# Shaping a minibinder for a nematode C2 domain protein

The target is a C2 domain-containing protein from Rhabditida, and the sequence shown may be just one domain of it. The binding site spans several strands and their neighbouring loops, combining exposed hydrophobic side chains with accessible backbone groups.

Target sequence: MDRNGKSDPYVKLSILPERKQKFETKIIRNTLNPVYNETFLFAIPFNELQSKSLLMVVFDYDRLSKDDKMGQIVVPLDSIDFGQTTDLDRALCRPERDDDKDCRLGDICFSTRYRPATGTITLTIMEARNLKKMDVGGSSGRQLKILD

Starting minibinder, 93 residues: QNEFQEAFEEYVEVFKTQSESNQEQAATQYLEHMDEQQVGSSFASSFKEALSKLSKKDRKIFEKQVKKLFKKGKISQSLFEIFMSVLKEVESQ

Predicted complex (target, then binder):
Amino acid sequence: MDRNGKSDPYVKLSILPERKQKFETKIIRNTLNPVYNETFLFAIPFNELQSKSLLMVVFDYDRLSKDDKMGQIVVPLDSIDFGQTTDLDRALCRPERDDDKDCRLGDICFSTRYRPATGTITLTIMEARNLKKMDVGGSSGRQLKILD
Amino acid sequence: QNEFQEAFEEYVEVFKTQSESNQEQAATQYLEHMDEQQVGSSFASSFKEALSKLSKKDRKIFEKQVKKLFKKGKISQSLFEIFMSVLKEVESQ
């Protein structure tokens, strides 16, 4: 797949540890700085917040092969401010299961609001910035130095 | 009370922006959530108002998930009857 150093990124969302409530953003073609502005709603009772996390994984869509991970972030649900919409800007990282965690894979900008009385999280994925293109998965991140 | 109404209205606004696959996931998770919260018939008018803002296609997707979850025993008969009644009223408008 030959491209001029660009990707077709989309974001998969789920709630850990059960990996339930799975949503995907649209795919933004040919960019490392996608703008989504997409909203999702998660149902999490108040008494479960401390045991659960929001997983956001950025993938590079490939119509001919398996999509590659571009980076991820895990947000503990007990870290979300209650009652108010909060804008967040976070670094995307490799999964911690790799030998060397790398959090220089771009940034993701999103907002959250939790309503304790109804047990609902409103999440808006606004954009990602400075994503790193990956050609090969399963290694300790050496391929990131060859982008472009 | 008012917070449940606002949350369901927001849910519906989010739902109508979603792909069909996301809509099926959203309905499944939110219906199970409402059943766990023991949402009763007092919210029927709020549900009716919010669901009337969906297209016919989107209402059928939501209805399909209501029926599916009831058949699987994932939601109570009480919640099933509330939503089937509300959906029928909306269709007749």

The binder's first helix lies along target T39, F40, R115 and T118, while its second meets target Q21, F23, L41 and A43. All structures and binding effects described here are computed, and none is measured at the bench. Each design mutates the incumbent, the best binder so far, and is compared with it.

## Design 1

Q: What follows from changing Q to T at position 29 and H to M at position 33?

A: The design ranks far worse, so the starting binder stays. In helix 2, binder T29 still rests on target Q21. Binder M33 touches target A43 and T118 but lacks histidine's contact with target G119 and its hydrogen bond to the T118 backbone. Losing that bond plausibly hurts, although the mutations are not tested separately.

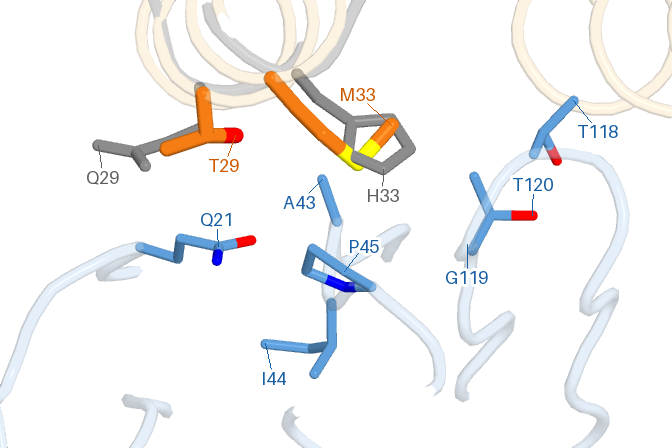
Q to T at position 29 and H to M at position 33, with old side chains gray, new ones orange, and target residues including Q21, A43 and T118 blue. Only one of the repeated predictions is pictured each time, with dashes for its possible hydrogen bonds; some don't hold up in repeat predictions, and the text doesn't count them.

## Design 2

Q: How do E to K at position 36 and Q to M at position 37 fare?

A: The pair outperforms the start in silico and becomes the incumbent. In helix 2, binder E36 only grazes target P45, whereas K36 forms a salt bridge with target E48. Binder M37 brushes target A117, where glutamine has no lasting contact. The charge pairing is the likelier contributor, but neither mutation is isolated.

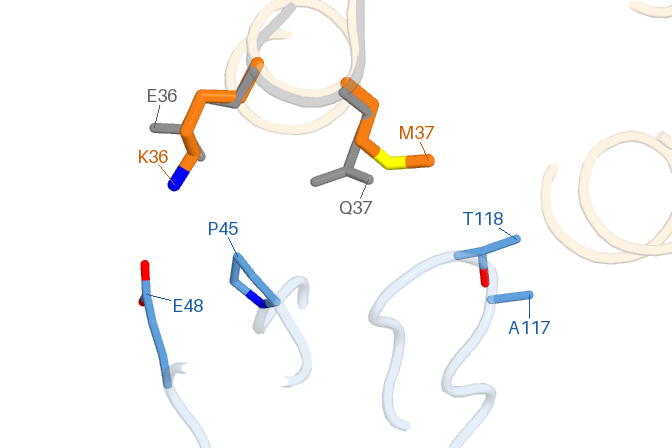
E to K at position 36 and Q to M at position 37, with target P45, E48 and A117.

## Design 3

Q: What does Y to F at position 30 do?

A: Predicted binding is much weaker, and tyrosine stays. Binder Y30, in helix 2, lies against target L41 and T120, while F30 holds no stable contact. The missing hydroxyl may help seat the ring in this incumbent.

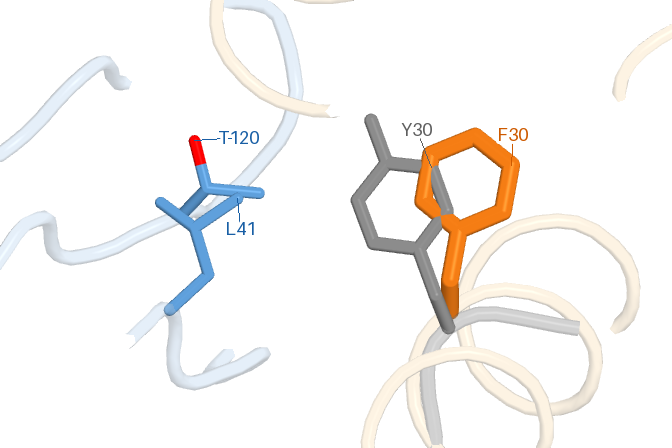
Y to F at position 30, with target L41 and T120.

## Design 4

Q: And Q to A at position 29?

A: The calculation favors this mutation, which is carried forward. Alanine retains the contact with target Q21, and binder Q25 gains one with target K22. Alanine's strong helix propensity may steady this stretch of helix 2.

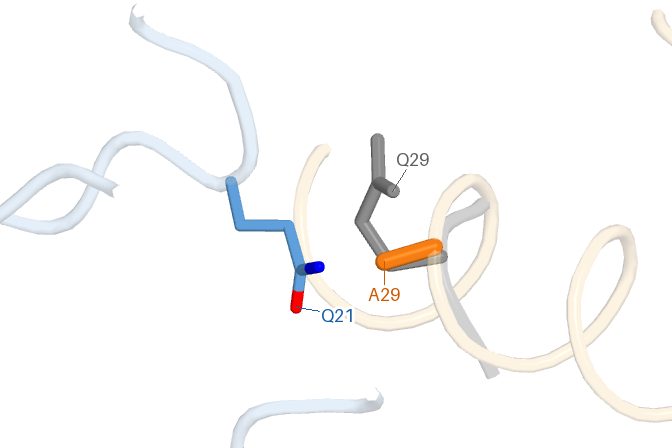
Q to A at position 29, with target Q21.

## Design 5

Q: What is the effect of F to Y at position 4?

A: The design ranks about the same and is not adopted. Either ring in helix 1 rests on target T118, so the added hydroxyl appears to contribute little.

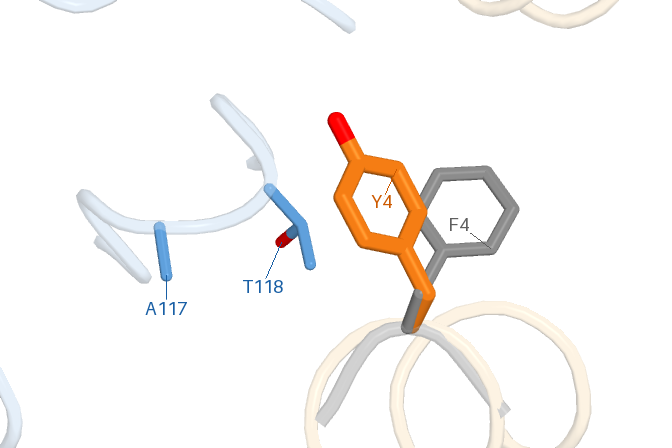
F to Y at position 4, with target A117 and T118.

## Design 6

Q: What happens with V to Y at position 14 and A to V at position 26?

A: The pair underperforms badly in silico and is dropped. In the incumbent, binder V14 in helix 1 meets target T39 and F40, and binder A26 in helix 2 meets target F23. The variant cannot be placed reliably on the target. Both side chains grow, so crowding at either position is a possible cause.

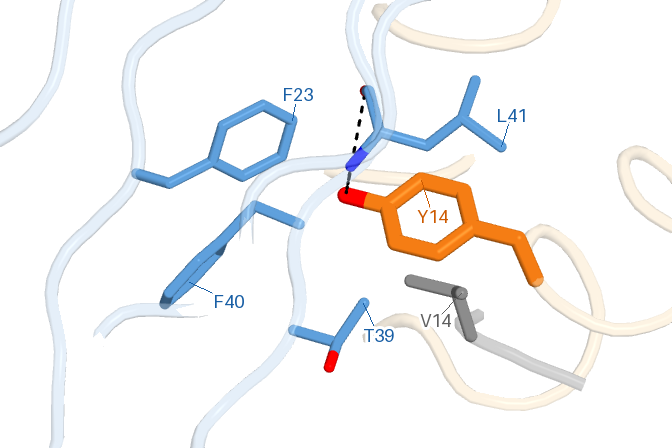
V to Y at position 14, with target F23, T39, F40 and L41.

## Design 7

Q: How about Y to M at position 11 with N to W at position 22?

A: These mutations are strongly disfavored by the calculation, and neither is kept. Beforehand, binder Y11 in helix 1 touches target L41, while binder N22 in helix 2 lies against target F23 and hydrogen-bonds to the target E24 backbone. The variant's position on the target is uncertain. Replacing a compact amide with a bulky indole could disrupt that bond, but methionine may share the blame.

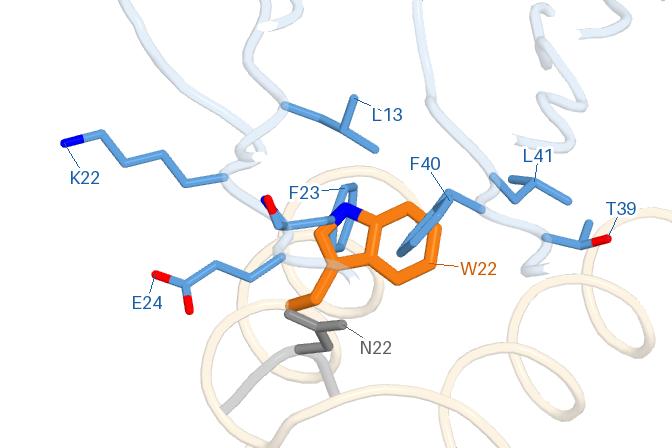
N to W at position 22, overlaid on the earlier design's pose, with target K22, F23 and E24.

## Design 8

Q: What results from H to A at position 33?

A: The mutation is predicted to impair binding, so histidine remains. Alanine keeps contact with target A43 and P45 but loses the hydrogen bonds to the backbone of target T118 and G119. Helix 1 contacts also rearrange, with binder E10 losing its hydrogen bond to target T122. The result suggests that histidine's polar ring anchors the binder to the target loop.

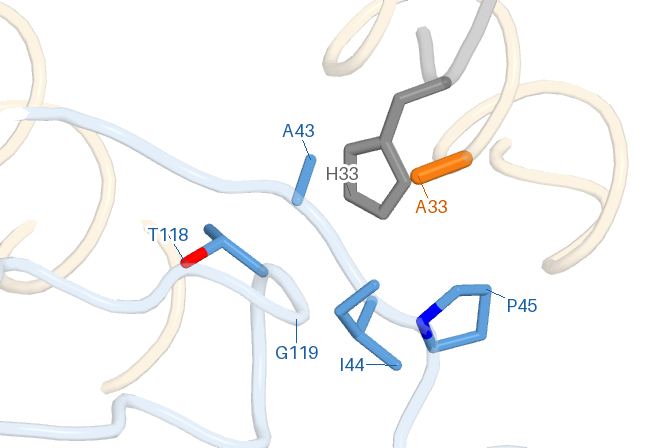
H to A at position 33, with target A43, P45, T118 and G119.

## Design 9

Q: Where do E to R at position 10 and Y to F at position 11 lead?

A: The design ranks better and takes over as incumbent. In helix 1, binder E10 has a salt bridge to target R115, a hydrogen bond to target T122 and contact with target L41. Binder R10 instead lies against target R115 despite their like charges, and binder F11 only skims target L41. Binder V14 gains contact with that leucine, while binder Y30 loses target T120. Arginines can stack, but these contacts do not readily explain the gain.

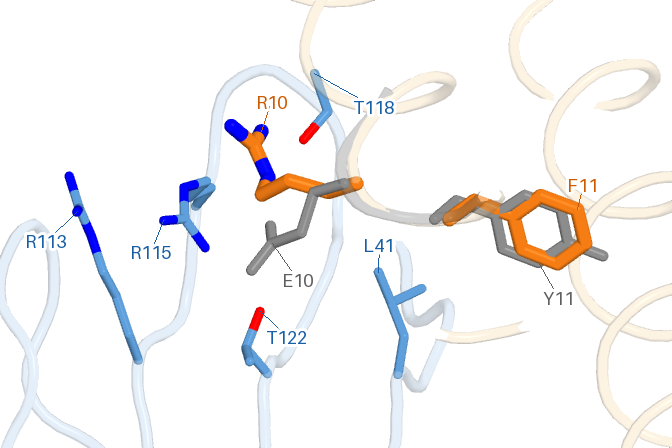
E to R at position 10 and Y to F at position 11, with target L41, R115 and T122.

## Design 10

Q: How does M to L at position 34 compare?

A: Predicted binding is essentially unchanged, and methionine stays. Neither side chain at this helix 2 position engages the target consistently.

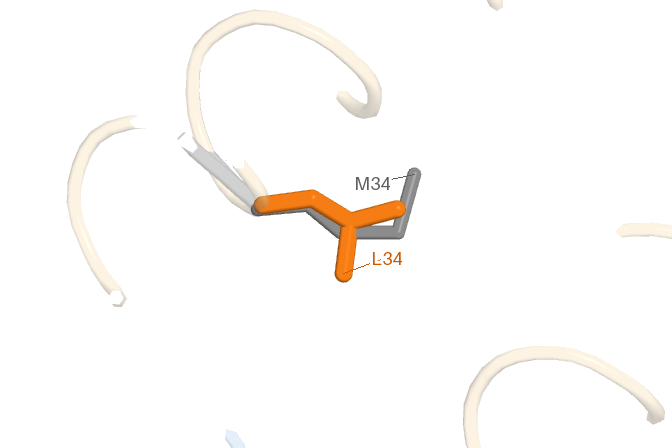
M to L at position 34, with no target residue near enough to draw.

## Design 11

Q: What about F to N at position 4?

A: It ranks level with the incumbent, which stands. Asparagine reduces the ring's packing against target T118 to a glancing touch, suggesting that this contact carries little weight.

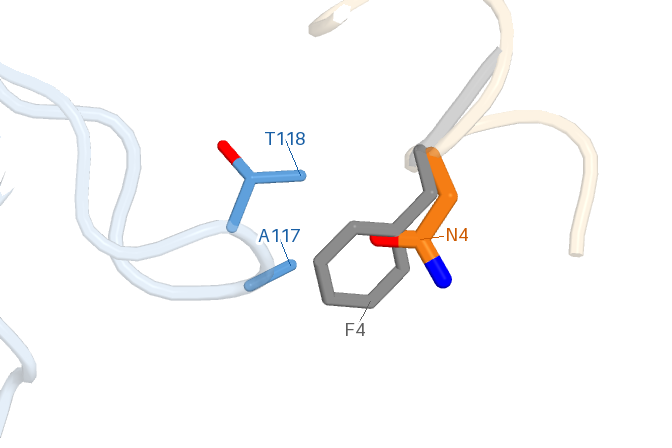
F to N at position 4, with target A117 and T118.

## Design 12

Q: What comes of E to H at position 3 and F to L at position 11?

A: The pair ranks far worse and is discarded. Binder H3 settles against target A117 and binder L11 against target L41, both previously marginal contacts. However, binder V14 loses target F40 and L41, and binder Y30 also loses that leucine. These losses may outweigh the local gains, though neither mutation can be singled out.

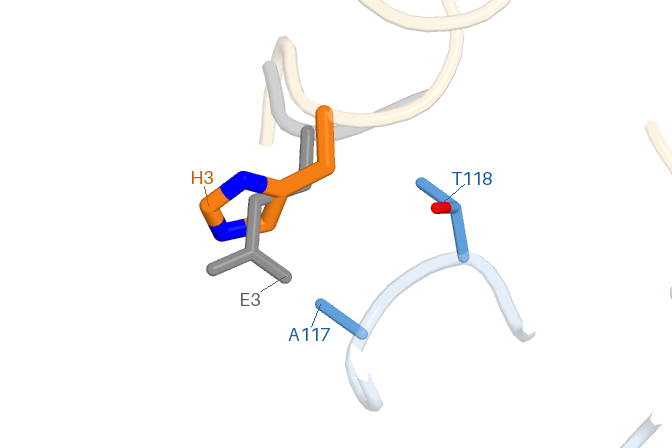
E to H at position 3, with target A117 and T118.

## Design 13

Q: How does Y to I at position 30 fare?

A: The calculation has no clear preference, so tyrosine is retained. Isoleucine only grazes target L41, and binder V14 loses its contact there. Unlike in design 3, the incumbent's Y30 already lacks contact with target T120, so there may be less to lose. Isoleucine might also simply fit better than phenylalanine.

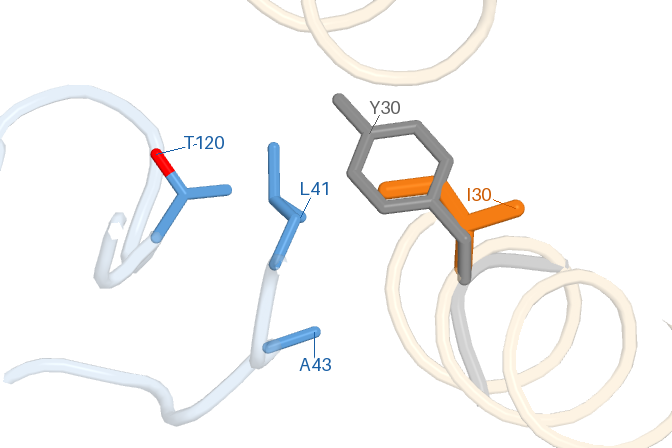
Y to I at position 30, with target L41, A43 and T120.

## Design 14

Q: What does A to Y at position 29 do?

A: The design roughly matches the incumbent in silico and is set aside. Tyrosine keeps target Q21 and reaches target K20, while binder V14 loses target L41. The position appears to have room for a large ring.

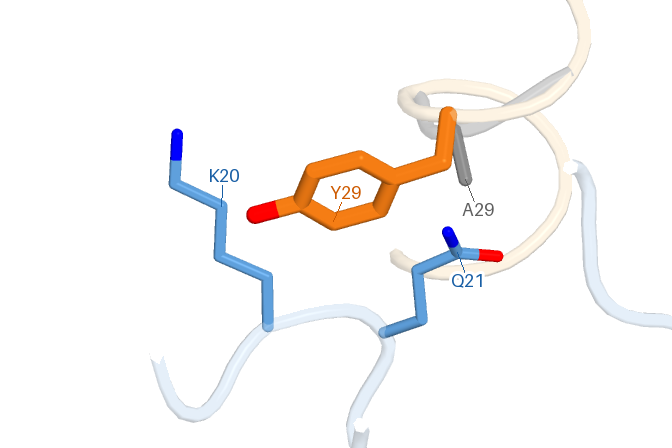
A to Y at position 29, with target K20 and Q21.

## Design 15

Q: And A to H at position 29?

A: The ranking hardly moves, and alanine stays. Histidine adds contact with target K20 and a hydrogen bond to the target Q21 backbone. The cost of shedding water from polar groups may offset these additions.

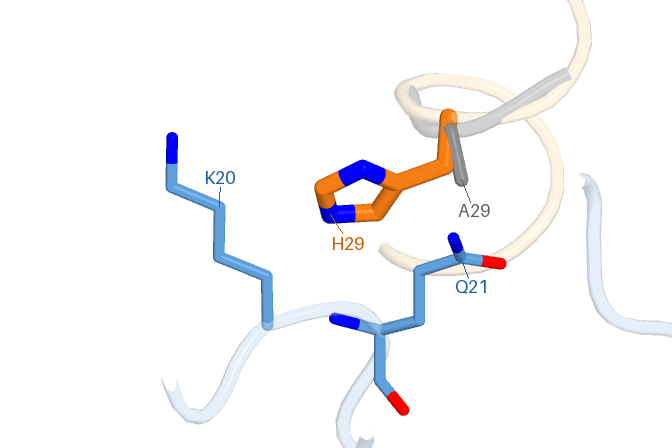
A to H at position 29, with target K20 and Q21.

## Design 16

Q: How does F to Y at position 4 behave now that the binder carries R10 and F11?

A: Predicted binding is again about the same, and phenylalanine remains. As in design 5, both rings lie against target T118, with no evident benefit from the hydroxyl.

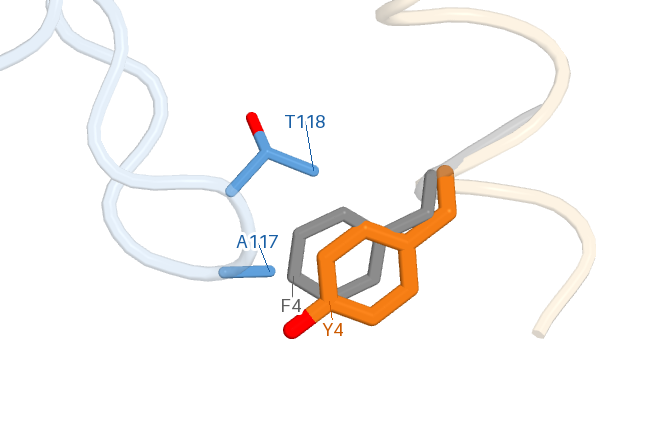
F to Y at position 4, with target A117 and T118.

## Design 17

Q: What is the effect of Q to Y at position 25?

A: It is predicted to impair binding severely and is rejected. Binder Q25, in helix 2, touches target K22 and F23 and hydrogen-bonds to the K22 backbone. Tyrosine keeps only the packing against target K22, probably because its rigid ring cannot place a polar group where the amide sits.

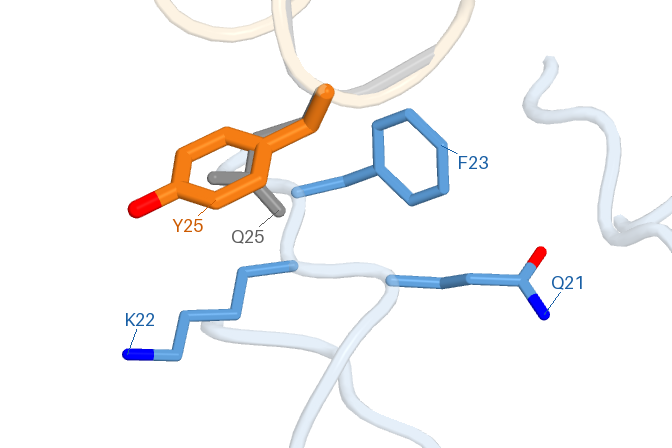
Q to Y at position 25, with target Q21, K22 and F23.

## What this target wants from a binder

The overall best is design 9, which ranks far better than the start and has a confidently predicted interface. It carries E to R at position 10, Y to F at position 11, Q to A at position 29, E to K at position 36 and Q to M at position 37.

Final sequence: QNEFQEAFERFVEVFKTQSESNQEQAATAYLEHMDKMQVGSSFASSFKEALSKLSKKDRKIFEKQVKKLFKKGKISQSLFEIFMSVLKEVESQ

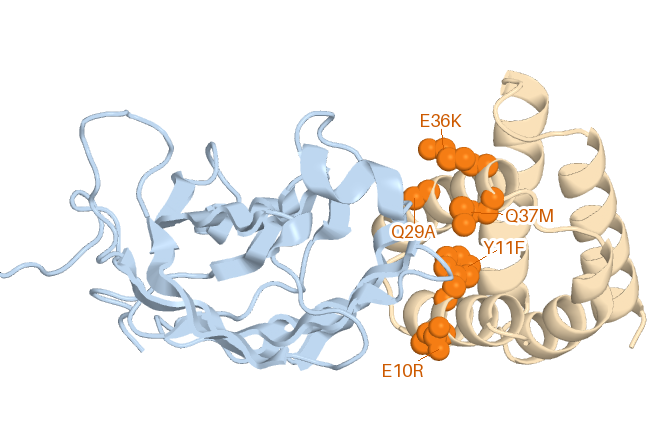
The final complex, with the target pale blue, the binder pale orange and side chains that differ from the start as orange spheres.

The predictions favor polar side chains that reach the target's backbone. Single mutations support binder Q25 at target K22 and binder H33 at target T118. Binder Q18 and N22 make similar bonds to target T39 and E24, though neither is tested alone.

They also favor retaining compact binder V14 and A26 against target F40, L41 and F23, with binder Y30 beside the leucine. Binder K36, facing acidic target E48, is favored together with M37, and binder R10 together with F11. At binder position 29, alanine is preferred to glutamine, and tyrosine or histidine does about as well as alanine. Binder positions 4 and 34 tolerate the replacements tried.

The calculations argue against removing the hydrogen bonds to the target's backbone, placing phenylalanine at binder position 30, enlarging binder positions 14 and 26 together, and gaining local contacts at the expense of the wider packing around target F40 and L41.